# Designing a nanobody against a Parcubacteria GIY-YIG domain protein

The target is a protein containing a GIY-YIG catalytic domain, from the Parcubacteria group, and the binder is a 120-residue nanobody.

Target sequence: MYYVYLLKSLIDGKYYVGHTDNLKQRLERHNKGFVVATRDRRPLVLLGEEYFNFRSEARFREYTLKNNTNERIKFYRKIDKNFIK

Starting nanobody: QVQLVETGGGLVQAGGSLRLSCAASGNTFGIALIGWFRQAPGKQRELVAAIVQFGVEYYADSVKGRFTISRDNTKGSVYLQMNSLKPEDTAVYYCAAYKKLSVSTSERYWGRGTQVTVSS

Predicted starting complex, target first:
Amino acid sequence: MYYVYLLKSLIDGKYYVGHTDNLKQRLERHNKGFVVATRDRRPLVLLGEEYFNFRSEARFREYTLKNNTNERIKFYRKIDKNFIK
Amino acid sequence: QVQLVETGGGLVQAGGSLRLSCAASGNTFGIALIGWFRQAPGKQRELVAAIVQFGVEYYADSVKGRFTISRDNTKGSVYLQMNSLKPEDTAVYYCAAYKKLSVSTSERYWGRGTQVTVSS
Repeated sequence: MYYVYLLKSLIDGKYYVGHTDNLKQRLERHNKGFVVATRDRRPLVLLGEEYFNFRSEARFREYTLKNNTNERIKFYRKIDKNFIK
Repeated sequence: QVQLVETGGGLVQAGGSLRLSCAASGNTFGIALIGWFRQAPGKQRELVAAIVQFGVEYYADSVKGRFTISRDNTKGSVYLQMNSLKPEDTAVYYCAAYKKLSVSTSERYWGRGTQVTVSS
């Protein structure tokens, strides 16, 4: 099982999108400072995820969200009920 | 559905201590993250301390060494022990939580706030 997930920084109020096969381990790495992209944005909260049977599907979804603003905003709005563009 | 209630605020002289408590009630299934924010008059609400998923603690630089966040997993309550209080700590303190409404949807809840006033 593979995941595309959404984090929110409690410091800057902004999001982070990633993929993983282990949500708990990945979130722990983020908050322990082992992920450079989010180290200075801690603490981060996992808001939600999407499930995939294959890593390639999760990778493609993550790529789409990072490169297509309309799809990214739909993803934010789906997951975070408090999202305001 | 979910209500967060802060207690323990009040008036205290500089150098004193207070202990804030936050209790969640209602439909608490899926509640994650309990943290404390504060807002002084004319300022933006800022994060003070949090316990995020898997027990990682965070403190704002302005309160490190003076404030301690803790959690009673049995009661589902979160506490903020505030020592060596300064007039600059004067603010309304808010408890915050996120609830997963589904595997792919979350919602944030705020408490009503509790006033902390530190006099010189």

The site on the target spans strand residues K8 and L44 to L47, a helical stretch from L23 to K32, loop residues L10, R42 and P43, and the segment from I79 to N82. Numbering is sequential along each chain, without an antibody scheme.

All structures here are computed, and every binding outcome is a prediction drawn from them, not a measurement. Each trial changes the parent sequence, meaning the best design so far, and is compared with it.

## Trial 1: Y58E and E107Y

The predicted verdict on Y58E with E107Y is a severely impaired binder. In the parent, CDR2 residue Y58 rests against target I11, R42 and P43, while E107 in CDR3 lies against target K81. The variant has no reliable pose. Losing an aromatic face or an acid near a lysine could each be costly. Neither change is kept.

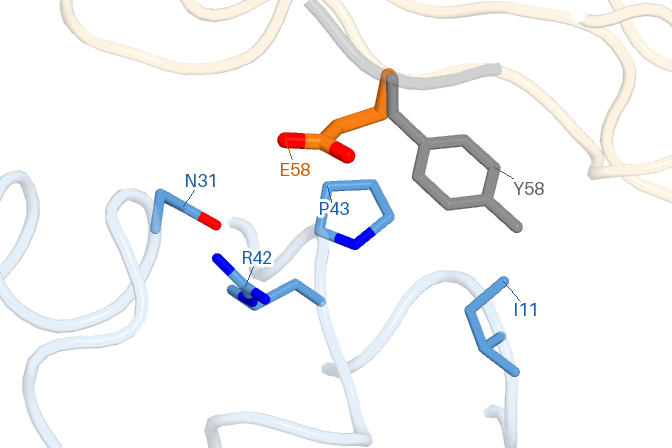
Y58E laid onto the parent's pose near target I11, N31, R42 and P43, with the old side chain gray, the new one orange and target residues blue. Dashes in these pictures mark polar contacts in a single prediction; a bond that most other predictions lack is treated as absent in the text.

## Trial 2: Y58H and S104G

Should the binder carry Y58H and S104G, its predicted affinity rises. H58 keeps a ring against target R42 and P43 but gives up I11, which the binder's framework L47 picks up. Position 104 in CDR3 only grazes the target before and after, and binder V103 loses its backbone hydrogen bond to target E49. The contacts don't explain the gain, though glycine may let the loop relax. This becomes the parent sequence.

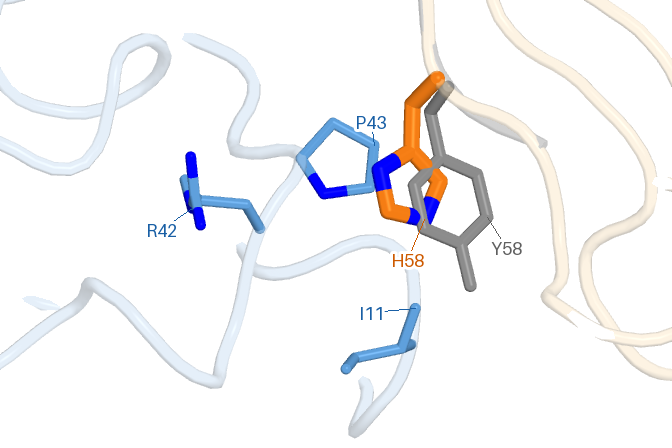
Y58H with target I11, R42 and P43.

## Trial 3: F54H and S106F

With F54H and S106F, the complex is predicted to form far less readily. F54 in CDR2 normally covers target K24, L27 and E28. S106 in CDR3 hydrogen-bonds to the backbone of target L47 and pairs its own backbone with I79 and K81. No convincing pose emerges for the variant. Histidine may be too polar for the helix face, or phenylalanine too bulky for serine's place. The parent stays.

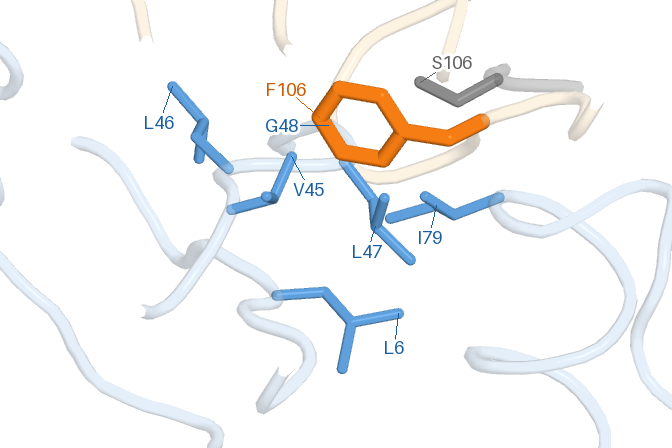
S106F laid onto the parent's pose, with target L6, V45, L46, L47, G48 and I79.

## Trial 4: Q53I and Y98F

For this binder, Q53I with Y98F is predicted to be roughly binding-neutral. Q53 in CDR2 touches target L27 and V45 and hydrogen-bonds to the L46 backbone, whereas I53 finds no lasting contact. In CDR3, F98 sits against target L10 and V45, where tyrosine met V45 and L47. The pose shifts, bringing binder L33 onto target L10, P43 and V45, which may offset the losses. The changes are not carried forward.

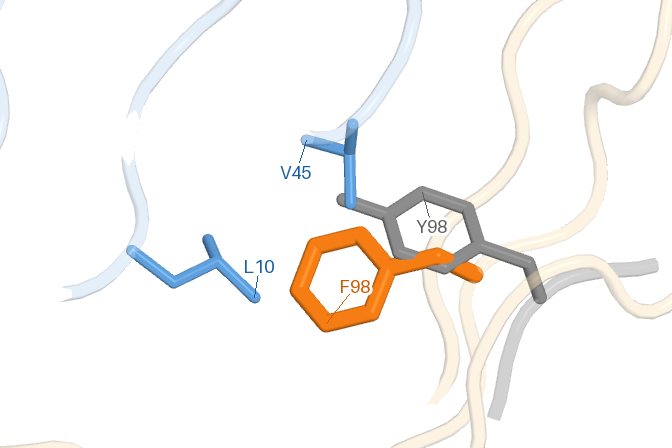
Y98F with target L10 and V45, the old binder laid onto the new pose.

## Trial 5: A32L and R108W

For the A32L and R108W variant, the computed verdict is an improved binder. A32 in CDR1 has no steady partner, but leucine reaches target V45. In CDR3, R108 makes a backbone hydrogen bond with target N82 yet sits near the like charge of K8. Tryptophan drops both interactions and lies against target L10.

The pose shifts, with binder L33 settling onto target L10 and P43 as binder I34, F37 and L47 leave L10. Better hydrophobic cover and less repulsion could both contribute. This is the new parent sequence.

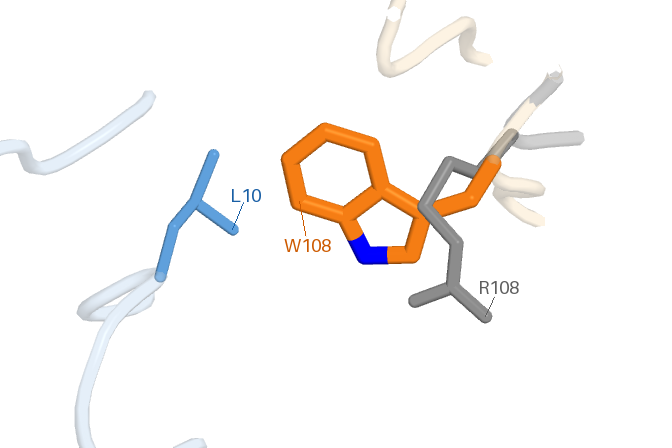
R108W with target L10, the old binder laid onto the new pose.

## Trial 6: Y98H and T105R

If the binder takes on Y98H and T105R, its expected affinity falls sharply. Y98 now hydrogen-bonds to target K8 and covers L10 and V45, while the smaller histidine merely brushes that hydrophobic pair. T105 in CDR3 rests on target K81 and N82, but arginine holds no steady contact, perhaps because it brings positive charge toward a lysine. Both positions lose their grip, and the parent stays.

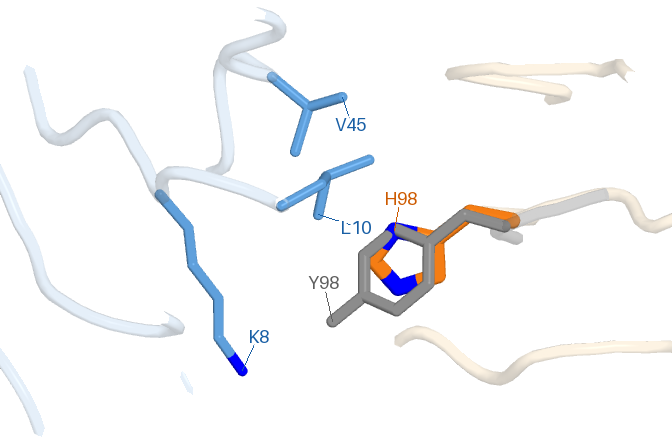
Y98H with target K8, L10 and V45.

## Trial 7: Q53S and W108R

After Q53S and W108R, the modelled complex forms much less readily. Serine still touches target L27 but loses glutamine's packing and backbone hydrogen bond at L46. Arginine abandons target L10 and returns to N82 and the like charge of K8. The pose shifts, taking binder L32 off target V45 and binder L33 off L10 and P43. This looks like an undoing of trial 5's arrangement, and neither change is kept.

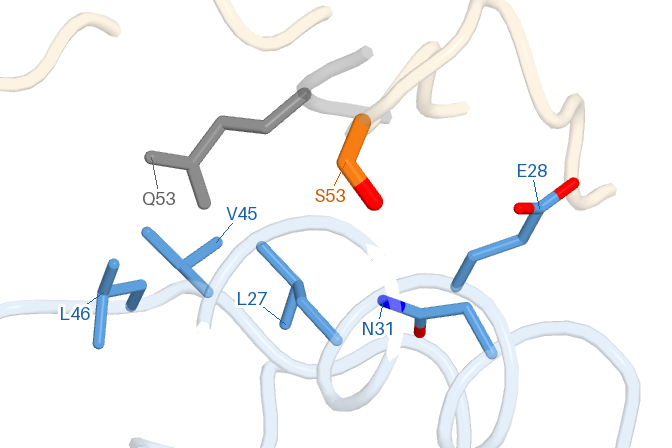
Q53S with target L27, E28, N31, V45 and L46.

## Trial 8: L32A and H58Y

In this binder, L32A with H58Y is predicted to hinder binding. Alanine still touches target V45, and tyrosine meets target R42 and P43 just as histidine does. Elsewhere, binder K100 gains target L47, while binder V52 and V56 lose target N31, and V56 also loses K32. Alanine presumably buries less of V45, but the paired changes leave the cause open. The parent stays.

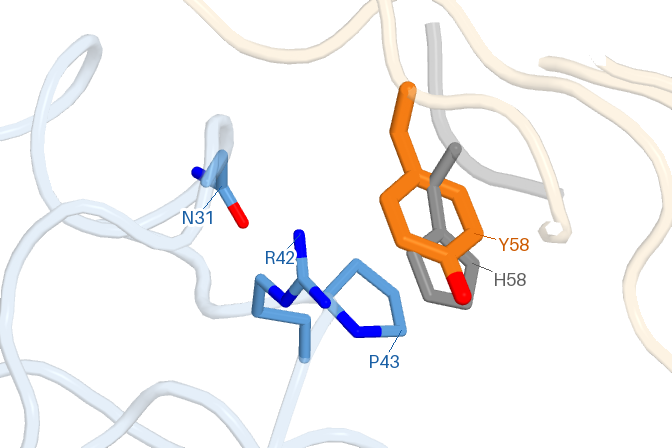
H58Y with target N31, R42 and P43.

## Trial 9: L33D and S106I

The L33D and S106I variant comes out as a greatly impaired binder in the prediction. L33 in CDR1 lies on target L10 and P43, and S106 makes a backbone hydrogen bond with target N82. The variant yields no dependable pose. Aspartate would put a charge on a greasy patch, and branched isoleucine may distort CDR3. Both changes are dropped.

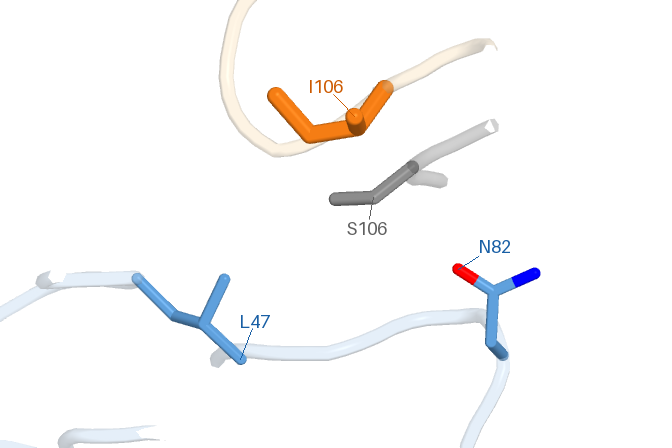
S106I laid onto the parent's pose, with target L47 and N82.

## Trial 10: Q53W and V103Y

Give the binder Q53W and V103Y, and its predicted affinity drops steeply. Tryptophan keeps target L27 but loses the packing and backbone hydrogen bond that glutamine makes at L46. Position 103 in CDR3 only skims target K81, as either valine or tyrosine. The extra bulk buys no new partners, and the parent stays.

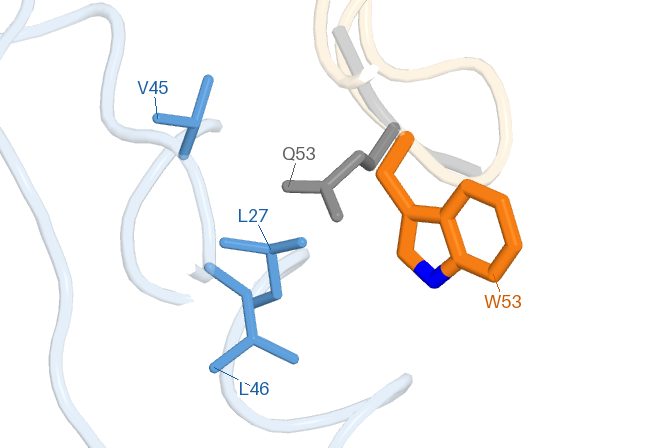
Q53W with target L27, V45 and L46.

## Trial 11: K100L and G104S

Upon K100L and G104S, the complex is expected to form less readily. K100 in CDR3 hydrogen-bonds to the backbone of target L47, which a leucine side chain cannot do, and L100 has no stable contact. S104 retains glycine's backbone pairing with target K81 and adds packing there, but neighboring T105 loses target K81 and N82. The lost lysine bond or a less pliable loop could be responsible. Neither change is kept.

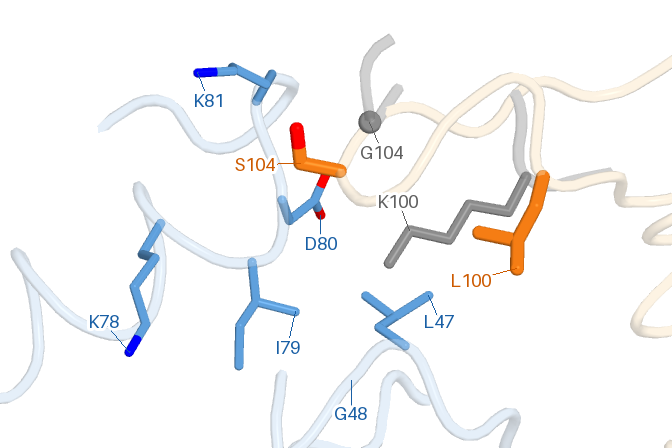
G104S and K100L with target L47, G48, K78, I79, D80 and K81.

## Trial 12: L32D and Y98N

For this binder, L32D with Y98N strongly hinders predicted binding. Both parent residues cover target V45, and Y98 also reaches L10 and hydrogen-bonds to K8. The variant cannot be placed with confidence. Small polar side chains are probably poor partners for this hydrophobic surface. The parent stays.

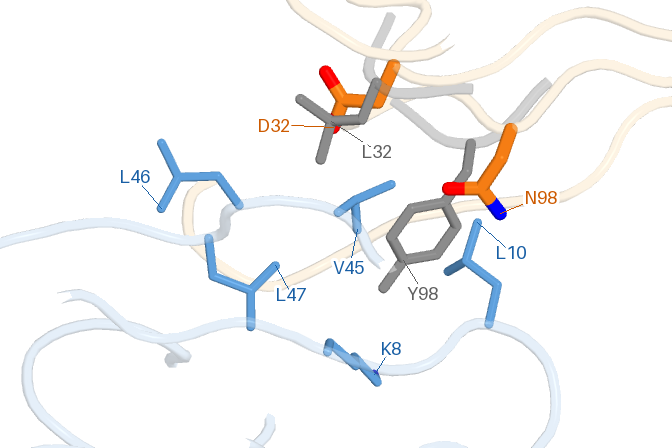
Y98N and L32D with target K8, L10, V45, L46 and L47.

## Trial 13: L33I and T105H

On L33I with T105H, the modelled verdict is a much weaker binder. Isoleucine keeps target L10 but trades P43 for V45, and histidine scarcely reaches target K81 and N82, where threonine sits snugly. Binder Y98 also loses target K8 and L10, and binder K100 loses its bond to the target L47 backbone. Either change may be unseating CDR3, and both are dropped.

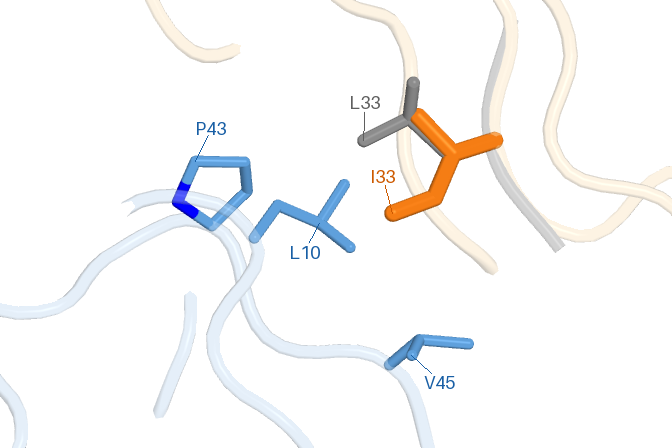
L33I with target L10, P43 and V45.

## Trial 14: V56I and H58Y

With V56I and H58Y in the binder, computed affinity goes up. V56 in CDR2 touches target E28, N31 and K32, whereas the larger isoleucine lies against L27 and E28. Tyrosine keeps histidine's partners, target R42 and P43. Binder L33 gains target V45, F54 gains target L46, and E57 forms a backbone hydrogen bond with target K32, though binder V52 loses target N31.

H58Y also appears in trial 8, with the opposite outcome, so isoleucine reaching L27 is a plausible but unisolated cause. This becomes the parent sequence.

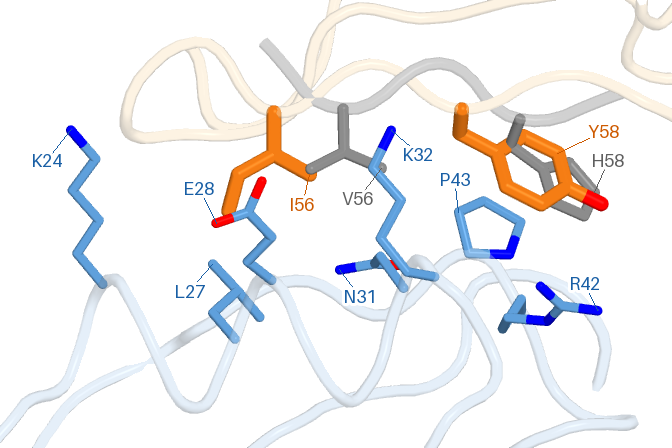
V56I and H58Y with target K24, L27, E28, N31, K32, R42 and P43.

## Trial 15: F54Y and I56Q

Following F54Y and I56Q, the predicted complex forms far less readily. Tyrosine keeps target K24 and L27 but loses L46. Glutamine leaves target L27 and E28 for K32, and binder E57 loses its bond to K32. Both changes add polarity where nonpolar side chains seem to fit better. The parent stays.

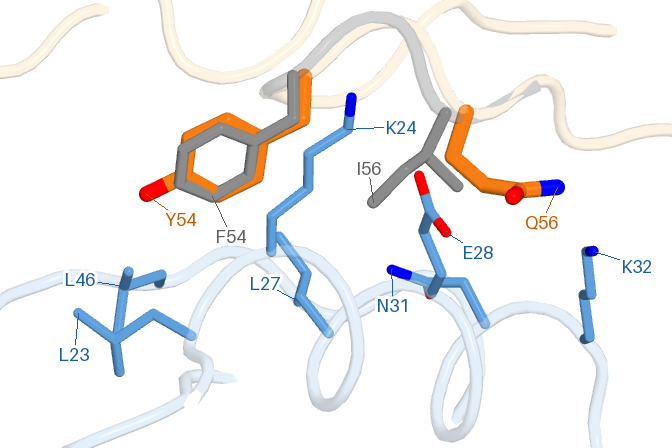
F54Y and I56Q with target L23, K24, L27, E28, N31, K32 and L46.

## Trial 16: Q53P and W108R

Here, Q53P with W108R is expected to hinder binding severely. Proline touches target L27 but lacks glutamine's hydrogen bond and packing at L46. Arginine again leaves target L10 for N82 and the like charge of K8. As in trial 7, the pose shifts and binder L32 and L33 lose their hydrophobic contacts, which suggests W108 helps hold them in place. Neither change is kept.

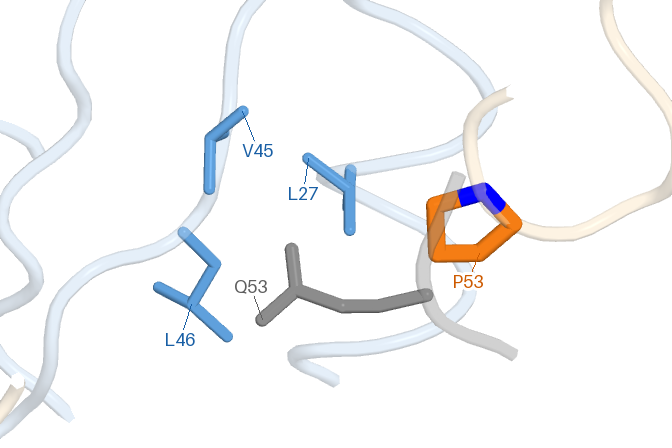
Q53P with target L27, V45 and L46.

## What this target wants

The best design comes from trial 14 and differs from the start by A32L, V56I, S104G and R108W. It has a confidently modelled interface and is predicted to bind far better than the starting nanobody.

Final sequence: QVQLVETGGGLVQAGGSLRLSCAASGNTFGILLIGWFRQAPGKQRELVAAIVQFGIEYYADSVKGRFTISRDNTKGSVYLQMNSLKPEDTAVYYCAAYKKLSVGTSEWYWGRGTQVTVSS

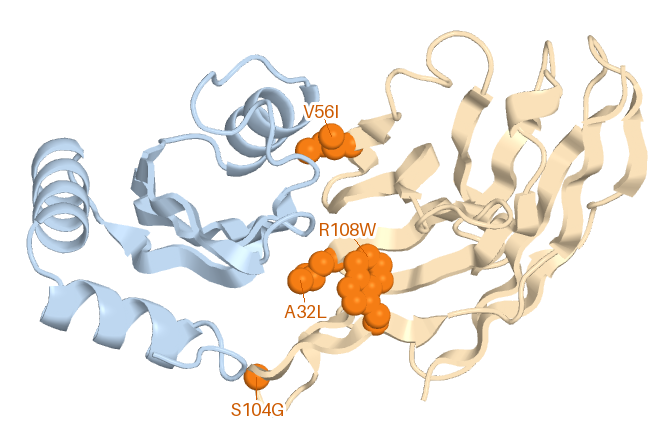
The whole final complex, target pale blue and binder pale orange, with side chains that differ from the start as orange spheres.

Every trial pairs changes, so individual preferences are inferences. The predictions favor hydrophobic cover of target L10, P43 and V45, supplied by binder L32, L33, W108 and Y98, which also bonds to target K8. Around target L27, they favor nonpolar F54 and I56, with Q53 bonding to the target L46 backbone, although isoleucine at 53 is tolerated in an earlier parent. Binder position 58 suits a ring, tyrosine or histidine, against target R42 and P43.

In CDR3, the predictions favor K100 for bonding to the backbone of target L47 and I79, and small residues at 104 to 106 along target K81 and N82. They argue against acids at binder positions 32 and 33, added polarity at 54 and 56, smaller polar residues at 98, bulk at 105 and 106, and arginine at 108 beside target K8.